# A helical minibinder against a SpoIIAA-like protein

The starting design is a 92-residue helical minibinder that sits against a short helix, and the neighbouring loops and strands, of a SpoIIAA-like protein from Cytophagales.

Target sequence: MLIYESDYSIFKYDEENSIFSHIFKPATEDLDAEKFKKEMLIYLEYFEKYKPKRALVNNQEMQFIIVPKLQNWHAQNIFPKCIELGVELAAIVISPDLFAHISMEQLMEEEKSGAVTVKYFEDVDEATKWLIS

Starting binder sequence: EIYLSKKDRKEYSKSTKRYIKEVEDDDEKAKKAKKLLELIESDKPIEEIIDEIIELLESLGPNLRAMIRYLKLQGRPELAEEFRKKLEEMEQ

A model of the two together, with the target as the first chain:
């Protein structure tokens, strides 16, 4: 079910499987740090509403490179709250952009508690199968 | 011999150019990323440039494991294996 769309993001929620999906859009080429922060704060608002057990992040169209300062911001302001709300699994569909992918792995590695199991996939169907397996 | 394909060079160069723009205020990172771009755009087999690519990637951050996973998932397992072998040597 589509629950939010902006120039940069689509959010979907699968209530049956408790999967919250964040799909980045091609316009992410034009993201900057402040716009990324705004998108993630909106993401957190919806995360608080649905309290999903499983997250899917689709980076197939993601072209923005999340620099270390922004990774640290996410680790301080977004991750801890998502964990507190109960997320246990995160499936990441990778970007075809090398550095966009590398920066996403660096961002995910900032989660140091081990509370969330993270796995990477080429396509959405494999990611979904893993989340509900 | 394993080469970067035309598709590899196009995609990796585009990404590296974006990275160069994002770090343009850091002279050292920008210089290293520009050298990485030169290697990506070269028409050389991977064994001739892999050590320098790894050195540049690691100096830009601990990126080698993420790149290996990226290569596997993007359908380049032979290329990923070359980098994985180097990672094992470094960790001895």
């Amino acid at each position: 079910m589509l629950i939010y769309e902006s120039d940069y993001s689509i959010f979907k929620y699968d209530e049956e499987n408790s999967i919250f999906s964040h799909i980045f859009k091609p316009a992410t080429e034009d993201l900057d740090a402040e716009k990324f922060k705004k998108e993630m704060l909106i993401y957190l608002e919806y995360f608080e509403k649905y309290k999903p057990k499983r997250a899917l992040v689709n980076n197939q169209e993601m072209q923005f490179i999340i620099v270390p300062k922004l990774q640290n911001w996410h680790a301080q302001n977004i991750f801890p709250k998502c964990i507190e709300l109960g997320v246990e699994l995160a499936a990441i569909v990778i970007s075809p952009d090398l550095f966009a992918h590398i920066s996403m792995e660096q961002l995910m590695e900032e989660e140091k508690s081990g509370a969330v199991t993270v796995k990477y996939f080429e396509d959405v169907d494999e990611a979904t199968k893993w989340l509900i397996s | 011999e394993i080469y970067l394909s035309k598709k590899d060079r196009k995609e990796y160069s585009k990404s590296t150019k974006r990275y160069i723009k994002e770090v343009e205020d850091d002279d050292e990172k920008a210089k290293k990323a520009k050298k990485l771009l030169e290697l990506i755009e070269s028409d050389k087999p991977i064994e001739e440039i892999i050590d320098e690519i790894i050195e540049l990637l690691e100096s830009l951050g601990p990126n080698l494991r993420a790149m290996i996973r990226y290569l596997k998932l993007q359908g380049r397992p032979e290329l990923a294996e070359e980098f994985r072998k180097k990672l094992e040597e470094m960790e001895q």

Nothing here is measured in a laboratory: the structures and the effect assigned to each mutation are computed predictions.

Two binder helices make most of the contacts. Helix 1 presents S15, T16, R18 and Y19 to the target's Q63, I65 and D97 through F99, while L36 of helix 2 also meets target F99. Helix 4 lays A66, R69, Y70, L73 and Q74 across a surface running from the target's helix to its I94, Y120 and F121. Each variant is compared with the parent sequence, meaning the best design up to that point.

## Helix 4 and the target loop around P96

The first variant carries Y70→H. The binder's tyrosine lies against the target's P96, L98 and H101 and hydrogen bonds to the backbone of P96. This variant ranks far lower. Histidine keeps the same packing partners, but its hydrogen bond goes to the backbone of target S95. The shorter, more polar ring probably cannot reproduce the tyrosine's fit.

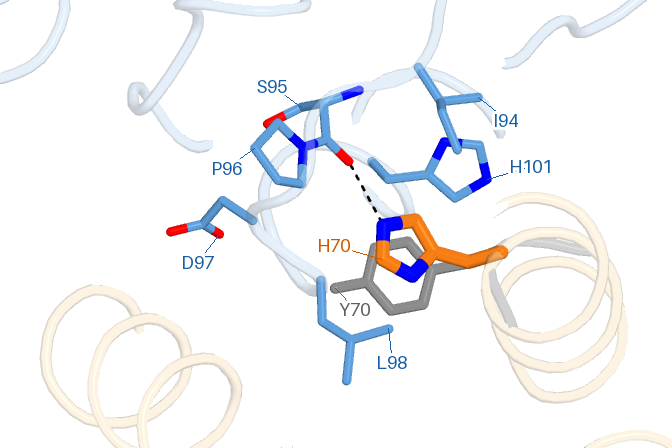
Y70→H beside target P96, L98 and H101, with the old side chain gray, the new one orange and target residues blue. Only one of the repeated predictions is pictured each time, with dashes for its possible hydrogen bonds; some don't hold up in repeat predictions, and the text doesn't count them.

Y70→V replaces the same ring and its hydroxyl with a small branched side chain. The predicted effect is strongly negative, and the binder has no reliable modelled placement. Together, the two variants suggest that this site needs both the tyrosine's reach and its hydrogen bond.

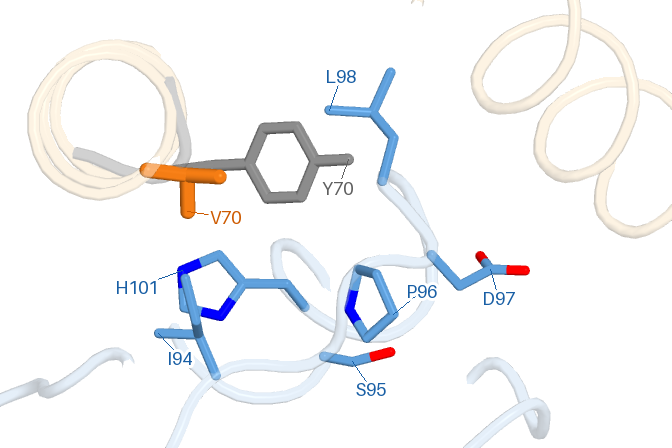
Y70→V with the target segment from I94 to L98 and H101.

## Helix 1, the connecting loop and helix 4

The next variant pairs R18→K with P62→T. The binder's R18 forms a salt bridge with target D97, hydrogen bonds to Q63 and rests against Q63 and I65. P62, in the loop before helix 4, only grazes target Q106. The pair ranks higher and becomes the parent sequence. Lysine keeps the salt bridge and bonds to both the side chain and backbone of target Q63, while threonine meets target I102. Nearby, binder N63 gains hydrogen bonds to target Q106 and E109, and binder M67 reaches I102. Removing proline may let the loop settle, but neither mutation can be credited alone.

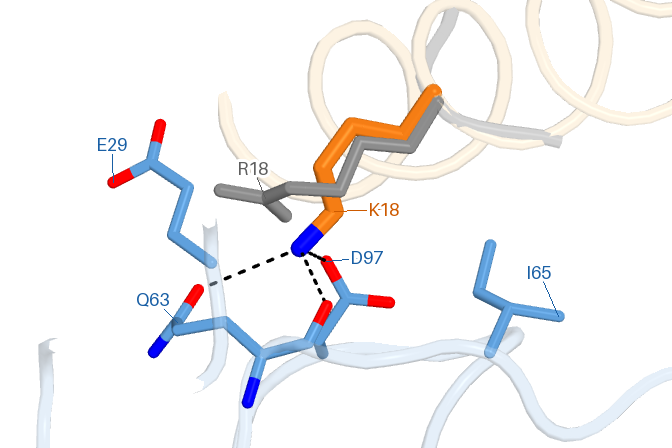
R18→K among target E29, Q63, I65 and D97.

N63→H and L73→V are tried together. The binder's N63 hydrogen bonds to target Q106 and E109, and L73 sits on the hydrophobic patch of target I94, Y120 and F121. The variant ranks much lower. Histidine retains only the bond to E109, valine exchanges Y120 for E122, and binder A66 loses its backbone hydrogen bond to target H101. Either mutation could be responsible.

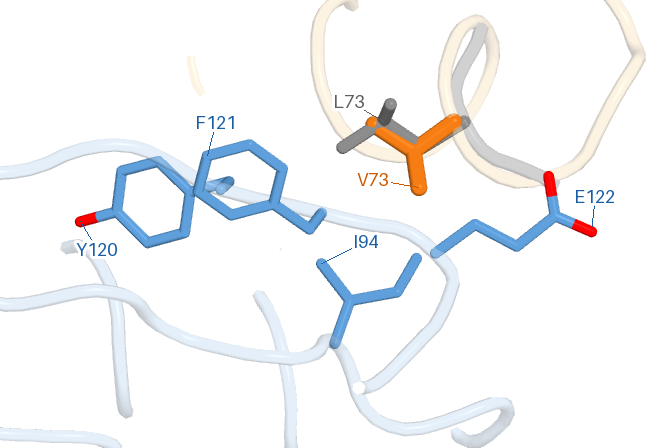
L73→V near target I94, Y120, F121 and E122.

Another pair is S15→M with T62→S. The binder's S15 hydrogen bonds to target D97 and to the backbone of L98 and F99, while T62 touches target I102. Here the predicted effect is large and negative. The binder adopts a different pose, with methionine against target F99, I102 and S103 and the new serine making little contact. A small hydroxyl suits the exposed backbone at the start of a helix, so its loss at position 15 is a plausible cause, though the loop mutation may contribute.

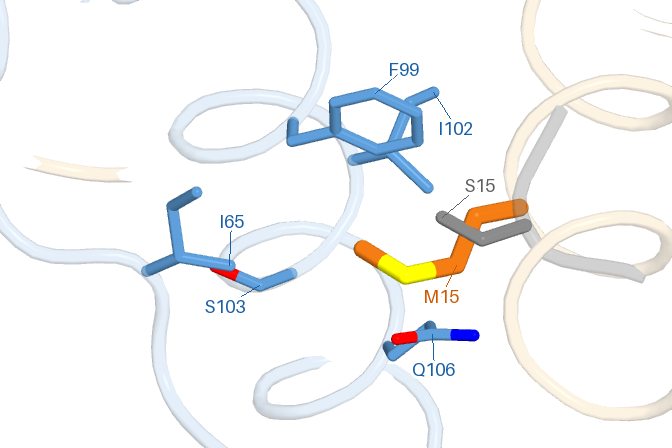
S15→M near target F99, I102 and S103, with the old binder laid onto the new pose.

L73→V is then made alone, shortening the side chain that covers target I94, Y120 and F121. It ranks far below the parent sequence, so this mutation is enough to cause a large drop without N63→H. Valine still touches all three residues, plus target E122, but hydrogen bonds from binder A66 and Q74 disappear. The shorter side chain may make helix 4 sit differently, and valine is also less suited to a helix than leucine.

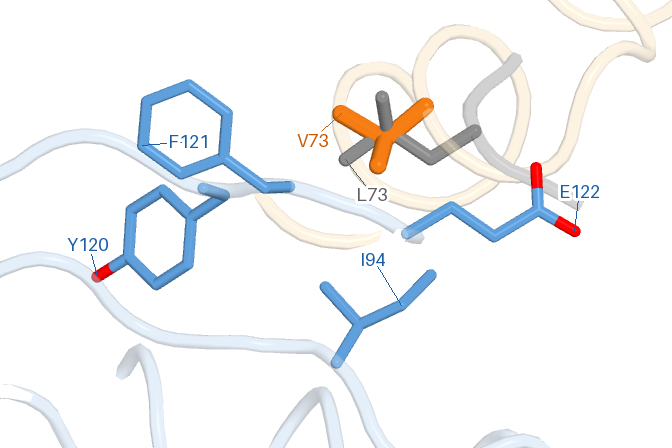
L73→V alone, with target I94, Y120, F121 and E122.

In helix 1, Y19→I removes an aromatic ring that lies against target I65 and F99. This variant ranks much lower. The pose changes, leaving isoleucine against target L98, F99 and I102. A broad ring probably holds the original arrangement better than a compact branched side chain.

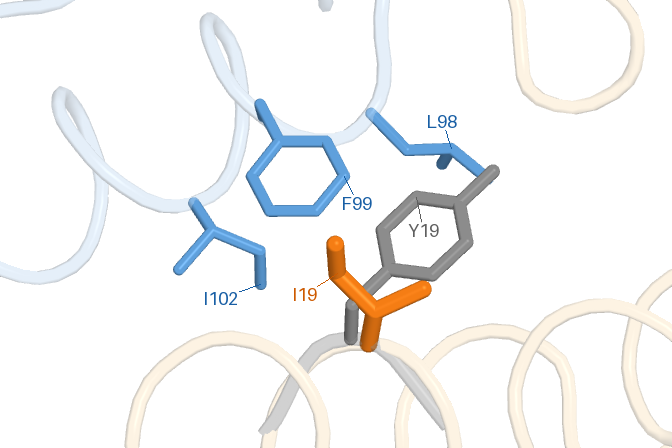
Y19→I near target L98, F99 and I102, with the old binder laid onto the new pose.

## The margins of the interface

Q74→R lengthens a helix 4 side chain that touches target I94 and hydrogen bonds to the backbone of S95. The predicted effect is positive, and the mutation joins R18→K and P62→T in the parent sequence. Arginine gives up that hydrogen bond but lies along target I94 and P96, and binder M67 gains contact with target L98. No salt bridge appears for the arginine, so the gain may come from packing by its long aliphatic stem.

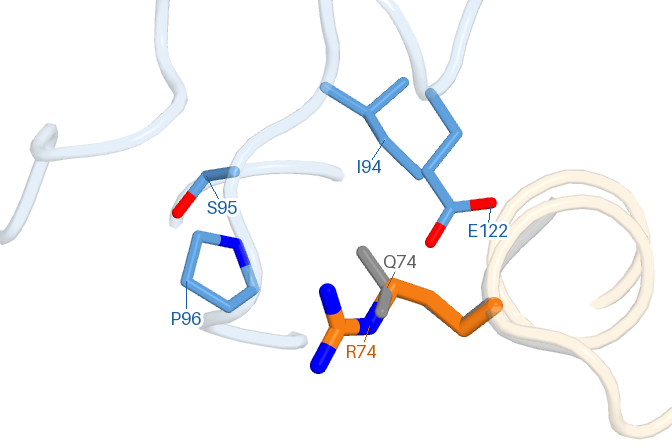
Q74→R beside target I94, S95, P96 and E122.

K18→L takes the charge from the binder residue that pairs with target D97 and hydrogen bonds to Q63. The variant ranks far lower. Leucine rests on target Q63 and I65 but makes none of the polar interactions, and binder A66 and R69 lose some packing as well. Arginine and lysine both form the salt bridge, which suggests that positive charge matters here.

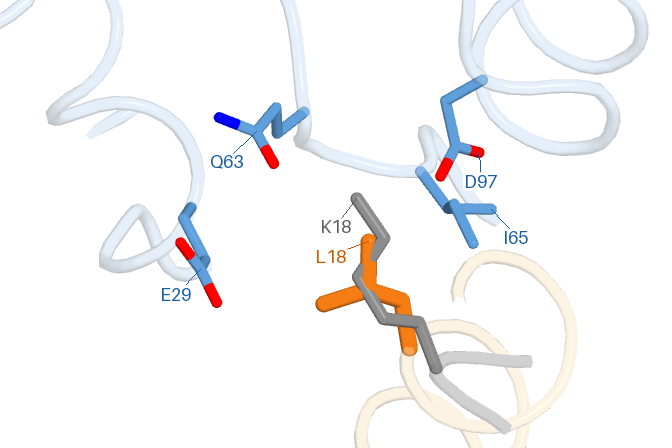
K18→L among target E29, Q63, I65 and D97.

T62→V swaps a hydroxyl for a methyl group on a loop residue that, in the current parent sequence, touches target F99. The predicted effect is about neutral, so threonine stays. Valine contacts target F99 and I102, while binder L57 loses F99. The two side chains have similar shapes, and the hydroxyl appears dispensable.

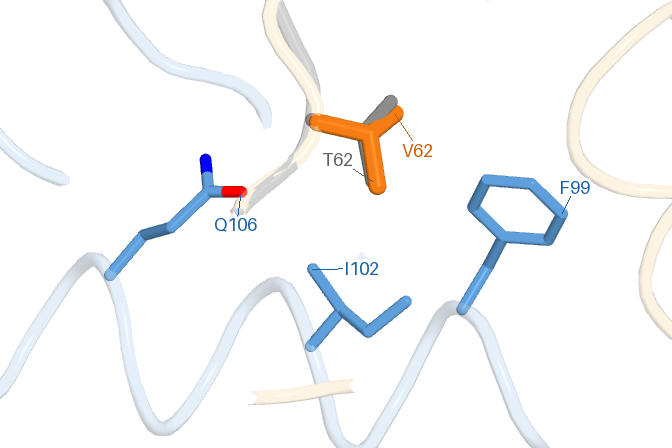
T62→V near target F99, I102 and Q106.

E22→Y places a large ring on helix 1, where glutamate only brushes target I65 and V67. The variant ranks about level with the parent sequence and is not carried forward. Tyrosine lies against target F64, I65 and V67 and hydrogen bonds to the backbone of I65. These added contacts do not explain why the ranking stays level.

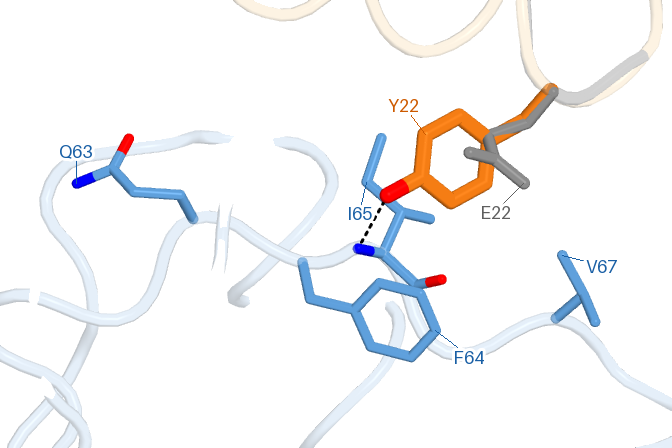
E22→Y beside target Q63, F64, I65 and V67.

## The target helix and its neighbouring strands

L36→V and L73→E alter two binder leucines, the first touching target F99 and the second covering I94, Y120 and F121. Their joint predicted effect is strongly negative. Valine has no lasting contact with the target, and glutamate keeps only I94. A negative charge is probably a poor match for a hydrophobic patch beside target E122, but the shares of the two mutations cannot be separated.

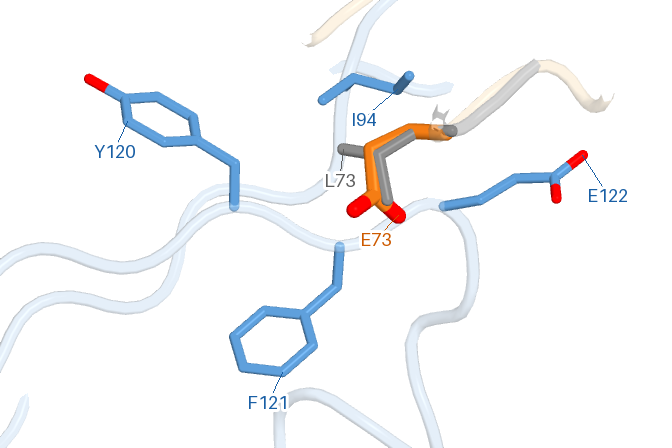
L73→E near target I94, Y120, F121 and E122.

S15→L and Y70→L replace two binder hydroxyl residues. The serine bonds to target D97 and the backbone of L98 and F99, and the tyrosine bonds to the backbone of P96 while lying against P96, L98 and H101. The variant ranks far lower, and its placement on the target is uncertain. Leucine can supply neither set of side-chain hydrogen bonds, which fits the earlier results at both positions without singling out either.

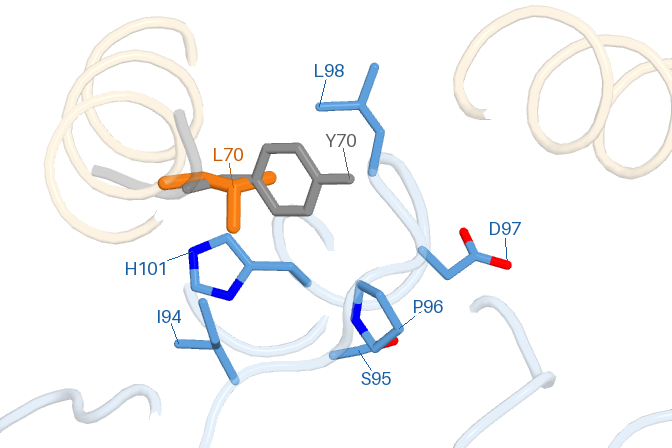
Y70→L with target I94 through L98 and H101.

A66→V adds two methyl groups where the binder's alanine sits against target I102 and E105 and makes a backbone hydrogen bond to H101. The predicted effect is large and negative. Valine touches only E105, and binder N63 loses its hold on target Q106. The helices probably approach too closely here to admit a larger side chain.

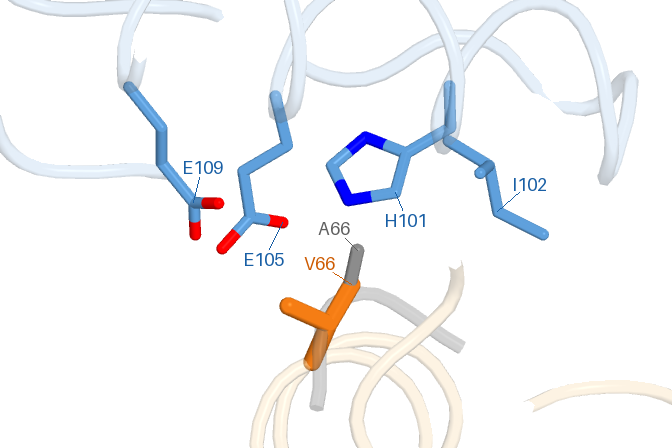
A66→V against target H101, I102, E105 and E109.

Y19→L is combined with A66→L. In the parent sequence, the binder's tyrosine touches target F99, and the alanine meets target H101, I102 and E105. This variant ranks much lower. L19 contacts target I65 and F99, while L66 meets E105, Q106 and E109 and leaves H101 and I102. Binder K18 and N63 also lose hydrogen bonds. Crowding at position 66 and loss of the ring at position 19 are both plausible causes.

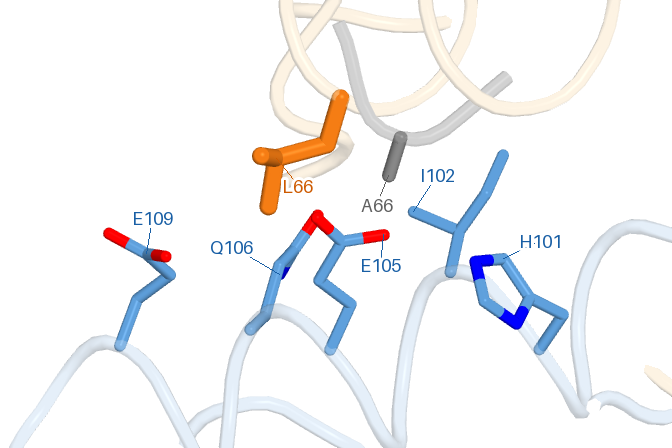
A66→L near target H101, I102, E105, Q106 and E109.

R69→W and R74→P replace two arginines of helix 4. R69 forms a salt bridge with target E105 and rests on Y120, while R74 lies along target I94 and P96. The predicted effect is strongly negative. The pose shifts, tryptophan meets target I94 and E122, and proline makes no persistent contact. The lost salt bridge and proline's tendency to disrupt a helix may both contribute.

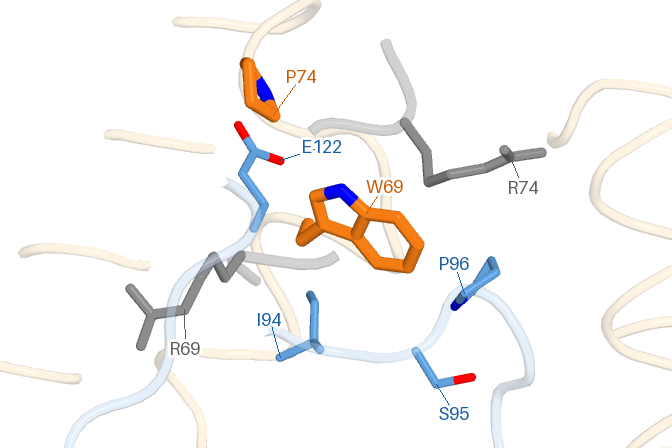
R69→W and R74→P near target I94, S95, P96 and E122, with the old binder laid onto the new pose.

## What the target asks of a binder

The best design carries R18→K, P62→T and Q74→R. It ranks far higher than the starting design, and its interface is predicted with confidence.

Final binder sequence: EIYLSKKDRKEYSKSTKKYIKEVEDDDEKAKKAKKLLELIESDKPIEEIIDEIIELLESLGTNLRAMIRYLKLRGRPELAEEFRKKLEEMEQ

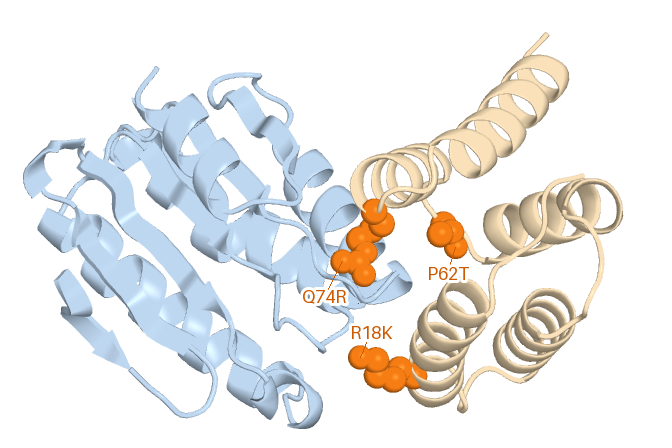
The whole final complex, with the target pale blue, the binder pale orange and the side chains that differ from the start as orange spheres.

On helix 4, the predictions favor a small residue at binder position 66 against the target helix, tyrosine at 70 to reach the target's P96 backbone, and leucine at 73 over target I94, Y120 and F121. Arginine at 74 is preferred to glutamine along target I94 and P96. On helix 1, they favor a positive charge at 18 for target D97 and an aromatic ring at 19 against target F99, which binder T16, L36, L57 and T62 also surround.

The support for S15, L36, N63 and R69 is less direct, since each is changed only in a pair, but their modelled contacts argue for keeping them. Binder position 62 accepts threonine or valine, and extra contact from position 22 brings no predicted gain. The changes to avoid are bulk at 66, smaller side chains at 19, 70 and 73, and hydrophobic replacements that remove the polar contacts around target D97.